Client: The target is a PIN domain-containing protein from the TACK group: MPKITFIDSNVFIYVMLKDPSYGHVALDILTRFERGEEVGIISTLVLSQVFAHLARKKKWSAMDKFFEYIEGIPIRVIETTLKDFRRAKELKKKLNLPWRLWDDLIIVSQMERLNIKKIYSNDVDFDAISDVERVFR

The starting binder is: HDPELDRKVDEFLARQFAKHKAGLARMLRRVRDPERHRELVRMFEGVLRALEAVVRHNPELAPVGRLEEYQRLYREFKGR

Here is the predicted structure of the unmutated complex.
């Protein structure tokens, strides 16, 4: 059975901006989805994070390429819901985590309702969440 | 600047873009019913008009050539 893995925004950003430190690892990650060995899932929150980052850096060519990339690849995009926000608030309280991790908590709530334990991310803040396996390799 | 990474990313994206265009072209070639064809032409036209409007209001999102590629595919599909 193919593995189902959530993908954080920084993986896409490192590829689109050809990050000299993290771009090779991030590209290797995205390449795994080409062969169908893994199934990648993101949410509309992750899409918004990528677009907002590229827009703030005024990387217009990269934004265009990202639009086309998402349309042409077998990564599933799920909606972000108010229920995800409610669960994120519950998780924040339960785990006693700071507000700066808010977006990460929404992502974890989405992973939880999809029963996905693994996320590709370079954001070590996910290591504070015991039910989540963060991988950046 | 890492020239090997540059090349690998460009090649990766080119493969994804080629697969997307080929998949769309195959899907459109399978349309046989004239009524379904006309319906899809109207839907495709609607999507293009929406995309053109977005580009008009947000010029910084205007990738030259990419809009032209979708316009070209539309003309080919409409003319069948």
């Amino acid at each position: 059975m193919p593995k189902i893995t959530f993908i954080d925004s920084n993986v896409f950003i490192y590829v689109m901006l050809k990050d000299p430190s993290y771009g090779h690892v991030a590209l290797d990650i995205l390449t795994r989805f080409e062969r169908g060995e893994e199934v990648g899932i993101i949410s509309t929150l992750v899409l918004s994070q990528v677009f907002a980052h590229l827009a703030r850096k005024k990387k217009w060519s990269a934004m265009d390429k990202f639009f086309e990339y998402i349309e042409g690849i077998p990564i599933r995009v799920i909606e972000t819901t108010l229920k995800d926000f409610r669960r994120a608030k519950e998780l924040k309280k339960k785990l006693n985590l700071p507000w700066r991790l808010w977006d990460d908590l929404i992502i974890v709530s989405q992973m939880e309702r999809l029963n996905i334990k693994k996320i590709y991310s370079n954001d070590v803040d996910f290591d504070a969440i015991s039910d989540v396996e963060r991988v950046f390799r | 600047h890492d020239p090997e990474l540059d090349r690998k990313v460009d090649e990766f994206l080119a493969r994804q873009f080629a697969k997307h265009k080929a998949g769309l072209a195959r899907m459109l070639r399978r349309v046989r019913d004239p009524e379904r064809h006309r319906e899809l032409v109207r839907m495709f036209e609607g999507v293009l008009r929406a995309l053109e409007a977005v580009v008009r209001h947000n010029p910084e999102l205007a990738p030259v050539g990419r809009l032209e590629e979708y316009q070209r595919l539309y003309r080919e599909f409409k003319g069948r």

Consultant: All structures and mutation effects here are inferred from computer predictions, not measured.

Client: The first candidate changes binder Leu5 to Ala and Phe12 to Tyr in the first helix, and Arg66 to His in a loop. Does it gain or lose affinity?

Consultant: The starting binder has no reliable pose, so these residues have no assignable partners. The candidate is predicted to lose affinity, and its placement is just as uncertain.

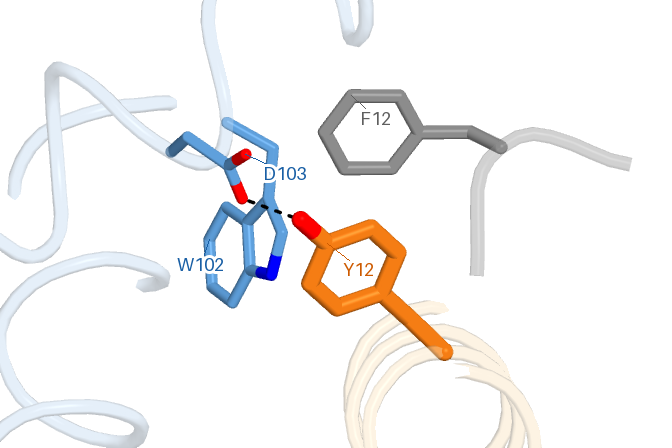
Phe12 to Tyr near target Trp102 and Asp103, with the old binder overlaid on the new pose; old side chains are gray, new ones orange and target residues blue. In every panel, a dashed line is a polar contact in that particular model; the text follows the consensus of the predictions, so the two can differ.

Client: How does binding compare after Leu5 to Ile, Arg15 to Gln and Phe17 to Met, all in the first helix?

Consultant: It is predicted to be worse than the start. No dependable interface emerges to explain why.

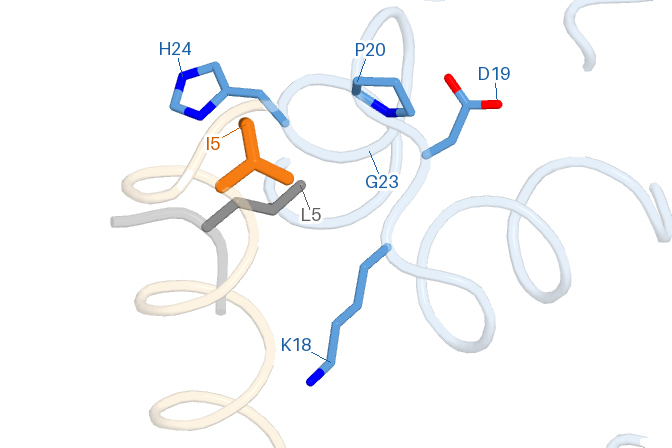
Leu5 to Ile near target Lys18, Gly23 and His24.

Client: Are Leu5 to Ser, Asp10 to Gln and, in the third helix, Glu60 to Val likely to strengthen binding?

Consultant: No, they are expected to weaken it, and the pose stays unresolved.

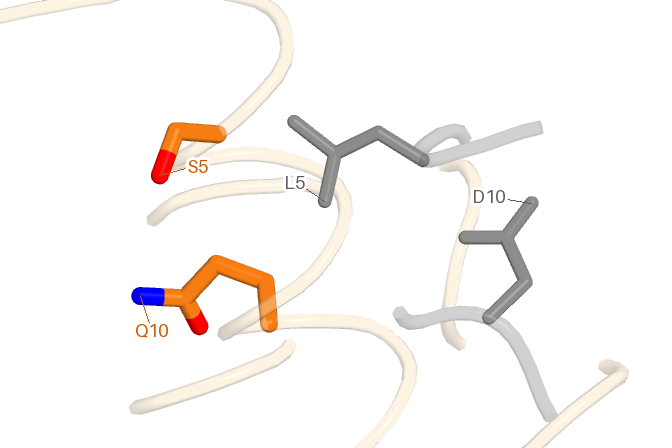
Leu5 to Ser and Asp10 to Gln, with the old binder overlaid on the new pose and no target residue close enough to draw.

Client: Do Leu5 to Tyr, Phe17 to Thr and Glu60 to Tyr bring a gain or a loss?

Consultant: A predicted loss. Neither new ring has a partner we can trust.

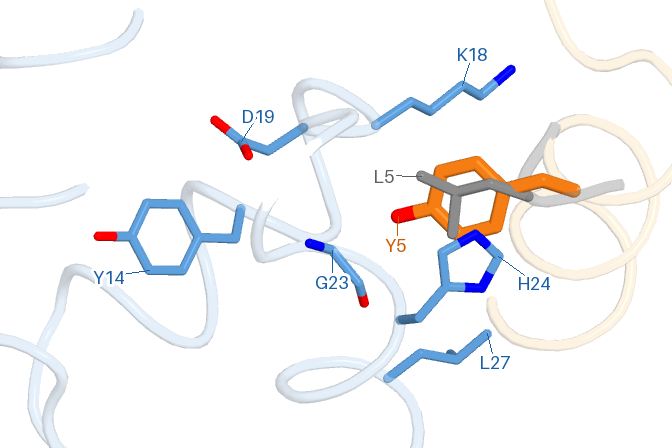
Leu5 to Tyr near target Tyr14, Lys18, His24 and Leu27.

Client: How does the binder fare with Leu5 to Arg and Lys21 to Leu?

Consultant: Its modelled binding is worse. Trading charged and hydrophobic positions along the first helix leaves it unplaced.

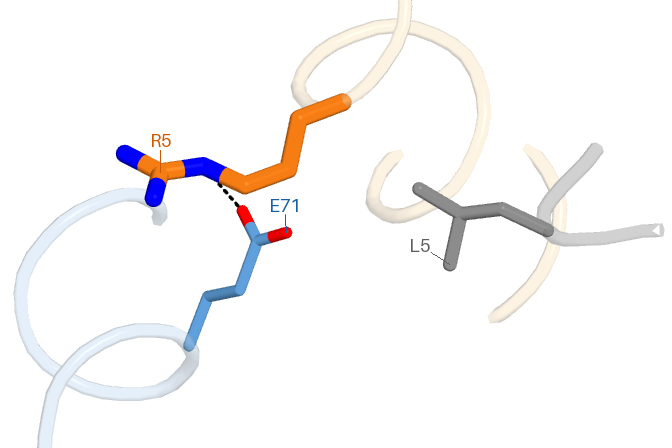
Leu5 to Arg near target Glu71, with the old binder overlaid on the new pose.

Client: Would Asp10 to Ser and Phe12 to Arg strengthen binding?

Consultant: No, the prediction is weaker binding. The helix gives up an acid and an aromatic ring without finding a clear site.

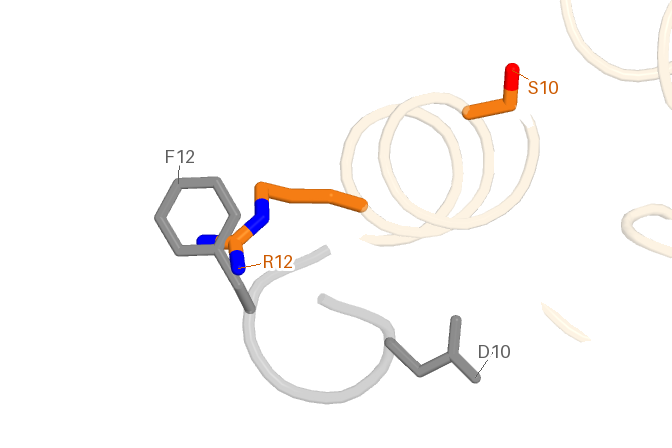
Phe12 to Arg and Asp10 to Ser, with the old binder overlaid on the new pose and no target residue within drawing range.

Client: Does affinity rise or fall with Asp2 to Asn in the opening loop, Phe12 to Ile and Leu13 to Val?

Consultant: Computed affinity falls, again without a credible pose. The starting sequence remains the current lead.

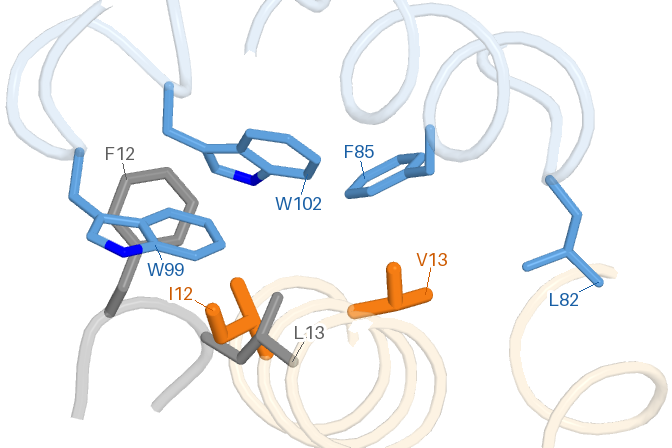
Phe12 to Ile and Leu13 to Val near target Leu82, Phe85, Trp99 and Trp102, with the old binder overlaid on the new pose.

Client: In the second helix, Met43 and Val47 also lack assigned partners. How does binding compare after Met43 to Lys and Val47 to Ala?

Consultant: It is predicted to be far better, and this becomes the current lead. A defined pose appears, with the first helix supplying most of the interface. The Ala47 backbone hydrogen-bonds to target Glu68, while Lys43 holds no steady contact. The smaller alanine may let the helix approach, and lysine may suit the nearby acid, but their contributions can't be separated.

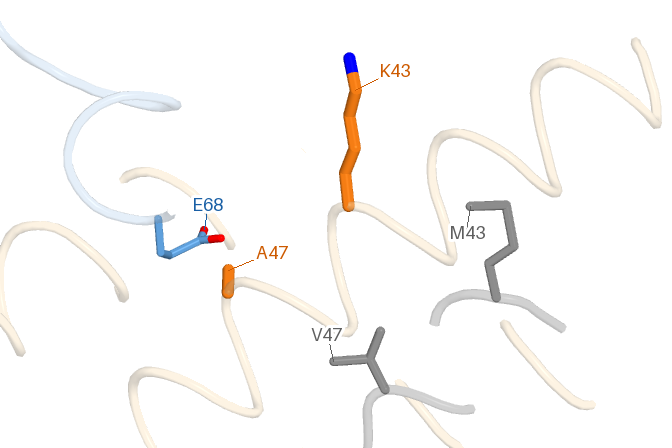
Val47 to Ala and Met43 to Lys near target Glu68, with the old binder overlaid on the new pose.

Client: Binder Asp6 forms a salt bridge with Lys18 in a target loop, Val54 rests against target Lys65, and Asn58 has no steady partner. Are Asp6 to Glu, Val54 to Thr and Asn58 to Asp likely to help?

Consultant: No, predicted binding is far weaker. Glu6 still touches Lys18 but loses the bridge, Thr54 leaves Lys65, and Asp58 finds nothing. Binder Arg66 gains a bridge to target Glu68, but Phe17, Ala47 and Ala50 lose contacts along that target helix. The longer acid may fit poorly, and polar threonine may be less suited to lysine's hydrocarbon stem.

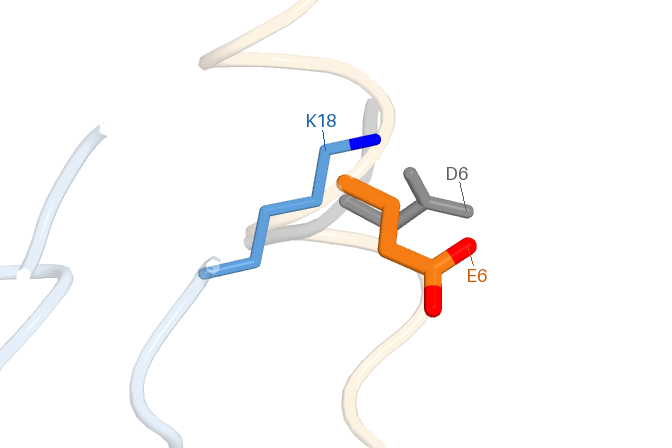
Asp6 to Glu beside target Lys18.

Client: Binder Leu5 lies against target Lys18, Gly23 and His24, while Asp10 and Arg15 bridge to target Lys18 and Glu34 respectively. Do Leu5 to Pro, Asp10 to Tyr and Arg15 to Glu gain or lose affinity?

Consultant: They bring a large predicted loss, and the pose becomes unreliable. Each is a plausible cause: proline disrupts helices, tyrosine removes the charge facing Lys18, and glutamate would repel Glu34.

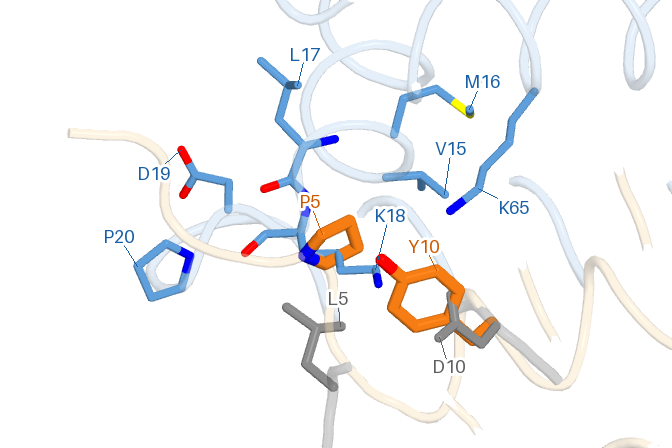
Leu5 to Pro and Asp10 to Tyr near target Val15, Met16, Lys18 and Lys65, with the variant overlaid on the earlier pose.

Client: Binder Lys8 grazes target His24 and Leu27, Phe12 nestles against Leu27, Leu30, Glu34 and Tyr69, and Gln16 hydrogen-bonds to Glu34 and touches Tyr69. How do Lys8 to Ile, Phe12 to Arg and Gln16 to Arg compare with the current lead?

Consultant: Modelled binding is far worse, with no trustworthy pose. I suspect the charge placed in Phe12's largely hydrophobic patch, though the other mutations may contribute.

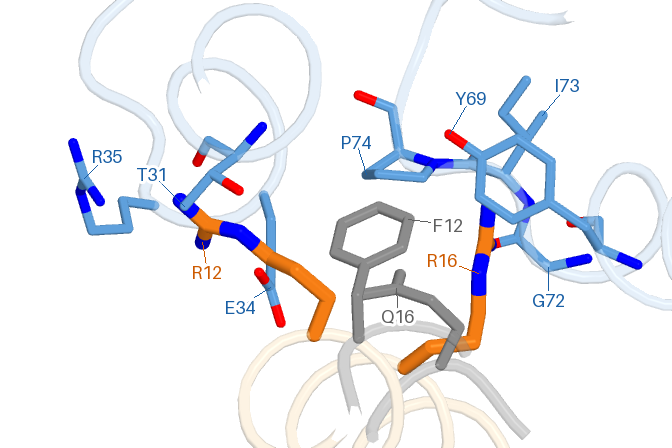
Gln16 to Arg and Phe12 to Arg near target Thr31, Glu34, Arg35 and Tyr69, with the variant overlaid on the earlier pose.

Client: Besides Gln16 at target Glu34 and Tyr69, the binder has Lys21 without a steady partner and Gly46 brushing target Glu68. Would Gln16 to Asn, Lys21 to Leu and Gly46 to Ala strengthen binding?

Consultant: Yes, they are predicted to, and all three carry forward into the current lead. Asn16 keeps the Glu34 hydrogen bond but leaves Tyr69, and binder Lys19 gains a salt bridge to Glu34. Leu21 has no steady target contact, and Ala46 only brushes Glu68. The shorter amide may make room for Lys19, and alanine may stabilize the second helix. Ala47's hydrogen bond disappears, so it seems dispensable.

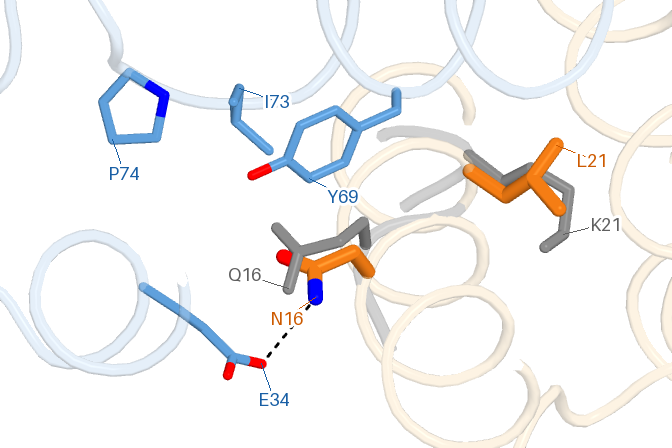
Gln16 to Asn and Lys21 to Leu, with target Glu34, Tyr69, Ile73 and Pro74.

Client: Binder Phe12 covers the target's Leu27 patch and Tyr69, and Phe17 lies on target Lys65, Glu68 and Tyr69. Is there a gain or a loss with Phe12 to Leu and Phe17 to Trp?

Consultant: A large predicted loss. Leu12 keeps Leu27, Leu30 and Glu34, and Trp17 keeps only Glu68, so both let go of Tyr69. Despite new contacts from binder Lys8 and Lys19, Asn16 loses its hydrogen bond and Leu13 leaves target Met16. A smaller side chain at one site and a bulkier one at the other may shift the helix.

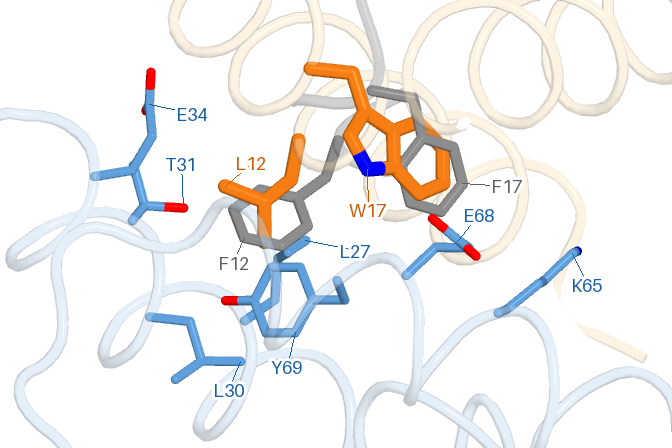
Phe12 to Leu and Phe17 to Trp among target Leu27, Leu30, Glu34, Lys65, Glu68 and Tyr69.

Client: Binder Phe17 has those same partners, and Lys19 bridges to target Glu34. How does binding compare after Phe17 to Leu and Lys19 to Arg?

Consultant: It is predicted to be about the same, so the current lead stays. Leu17 retains only Glu68, and Arg19 just skims Glu34. The thinner contacts don't explain the tie, but suggest that neither the ring nor this bridge is essential.

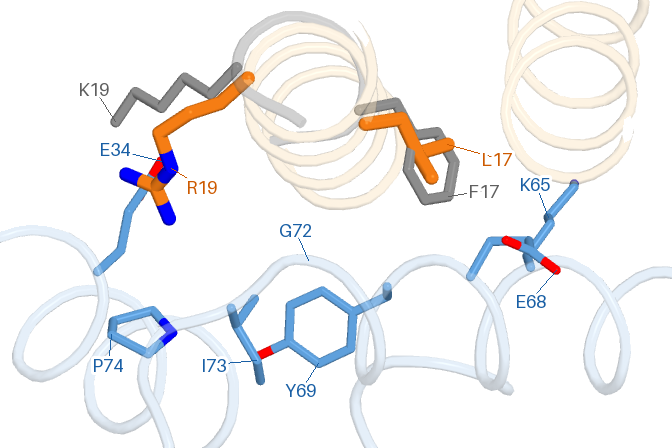
Phe17 to Leu and Lys19 to Arg, with target Glu34, Lys65, Glu68 and Tyr69.

Client: Binder Leu13 sits against target Met16 and Tyr69, beside Phe17 on the target's Lys65 helix. Are Leu13 to Lys and Phe17 to Trp likely to strengthen binding?

Consultant: No, it is expected to be much weaker. Lys13 keeps Tyr69 but loses Met16, and Trp17 shifts to Glu68, Glu71 and Gly72. Binder Phe12 and Lys19 add contacts, but Asp10's bridge, Asn16's hydrogen bond and His20's contact with Gly72 vanish. Lysine probably suits this hydrophobic spot poorly. Tryptophan may also be too bulky, though it never appears alone.

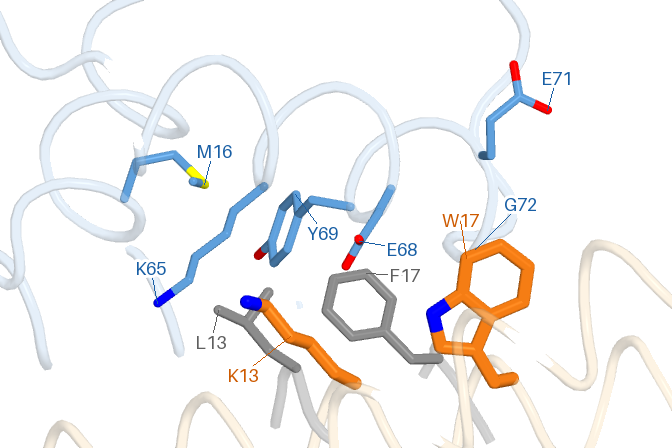
Phe17 to Trp and Leu13 to Lys near target Met16, Glu68, Tyr69, Glu71 and Gly72.

Client: Binder Asp6 bridges to target Lys18, Arg15 bridges to Glu34, and Lys43 grazes Glu68. Do Asp6 to His, Arg15 to Lys and Lys43 to Tyr raise or lower affinity?

Consultant: They lower predicted affinity. His6 touches Lys18 without a bridge, and neither Lys15 nor Tyr43 holds a steady contact. The lost bridges are a likely cause. Lys15 keeps the positive charge, so arginine's reach may matter.

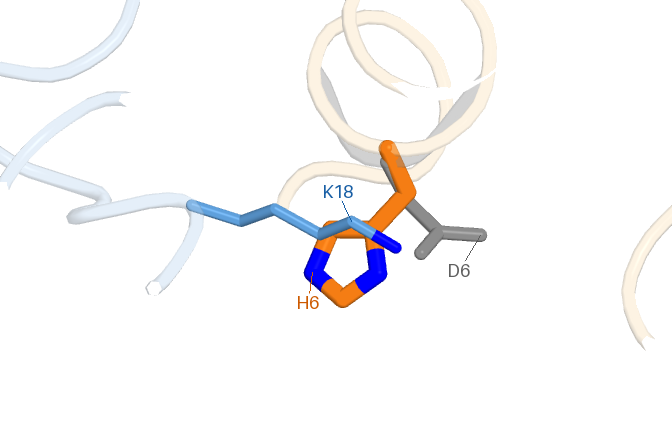
Asp6 to His beside target Lys18.

Client: Binder Leu5 rests on target Lys18, Gly23 and His24, Ala47 brushes Glu68, and His57 brushes Lys18. How does the binder fare with Leu5 to Tyr, Ala47 to Tyr and His57 to Gln?

Consultant: Its computed binding is far worse, although each new residue adds contacts. Tyr5 reaches Leu27 and hydrogen-bonds to the Gly23 backbone, Tyr47 presses on Glu68 and bonds to the Gly72 backbone, and Gln57 bonds to Lys65. Meanwhile binder Asp2 and Glu4 lose target His24, and Asp6 loses its bridge. The large rings may push the binder out of its fit.

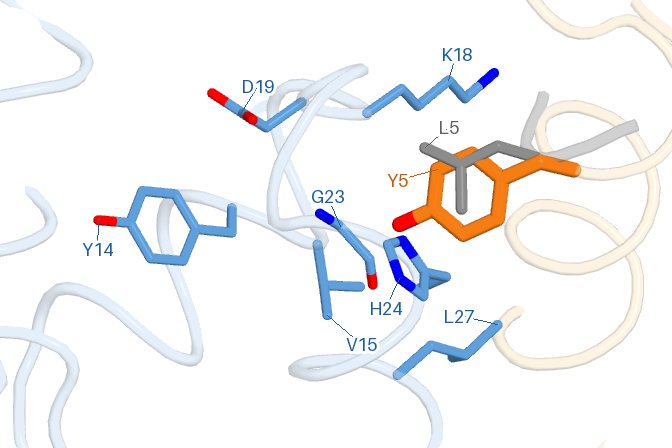
Leu5 to Tyr near target Lys18, Gly23, His24 and Leu27.

Client: Binder Asn16 hydrogen-bonds to target Glu34, and Phe17 contacts target Lys65, Glu68 and Tyr69. Would Asn16 to Asp and Phe17 to Leu strengthen binding?

Consultant: No, a large drop is predicted. Asp16 abandons Glu34 for Tyr69, Leu17 hardly reaches Glu68, and Phe12 picks up target Thr31. Since Leu17 was tolerated alongside Arg19, Asp16 is the likelier cause: it replaces a hydrogen-bond donor with a charge that Glu34 would repel.

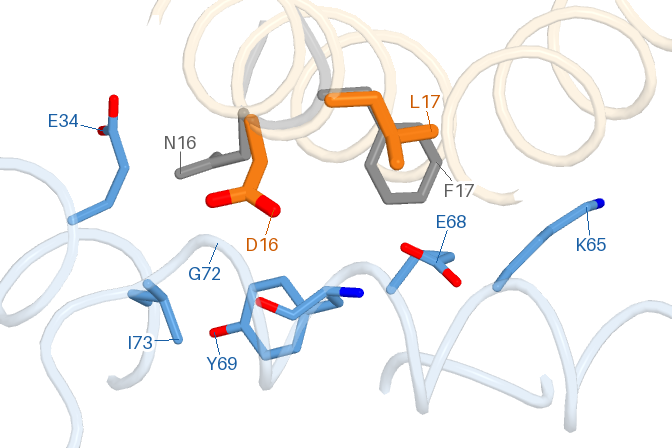
Asn16 to Asp and Phe17 to Leu, with target Glu34, Lys65, Glu68 and Tyr69.

Client: Which design is best overall?

Consultant: The one carrying Gln16 to Asn, Lys21 to Leu, Met43 to Lys, Gly46 to Ala and Val47 to Ala. It has a confidently modelled interface and is predicted to bind far better than the start.

Its sequence is: HDPELDRKVDEFLARNFAKHLAGLARMLRRVRDPERHRELVRKFEAALRALEAVVRHNPELAPVGRLEEYQRLYREFKGR

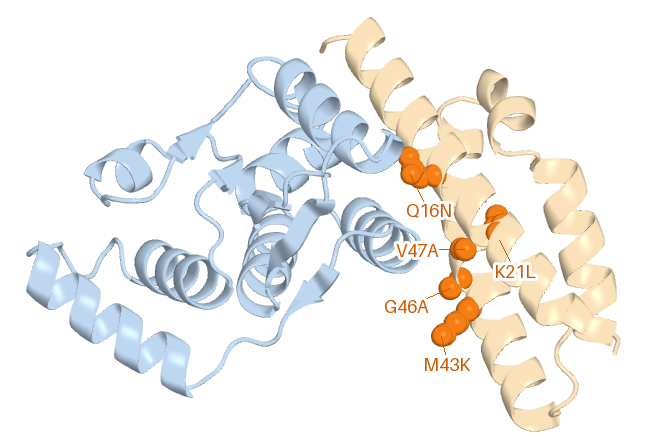
The whole final complex, with the target pale blue, the binder pale orange and side chains that differ from the start as orange spheres.

Client: What does this target want from a binder?

Consultant: The predictions favor a helix with a hydrophobic middle and complementary charges on either side. Binder Leu5 and Val9 lie by target Lys18, Phe12 covers Leu27, Leu30 and Tyr69, and Leu13 meets Met16. Position 17 suits phenylalanine and can tolerate leucine. Short acids at binder positions 6 and 10 pair with target Lys18, while Asp2 and Glu4 meet His24. Target Glu34 favors positive charges and hydrogen-bond donors, here Arg15, Asn16 and, less critically, Lys19. On the second helix, small side chains are favored near target Glu68, with Val54 against Lys65.

The predictions argue against acids facing Glu34, charges at binder positions 12 and 13, proline in the first helix, and larger rings at 5, 17 and 47. Because mutations always came in groups, each of these preferences is an inference.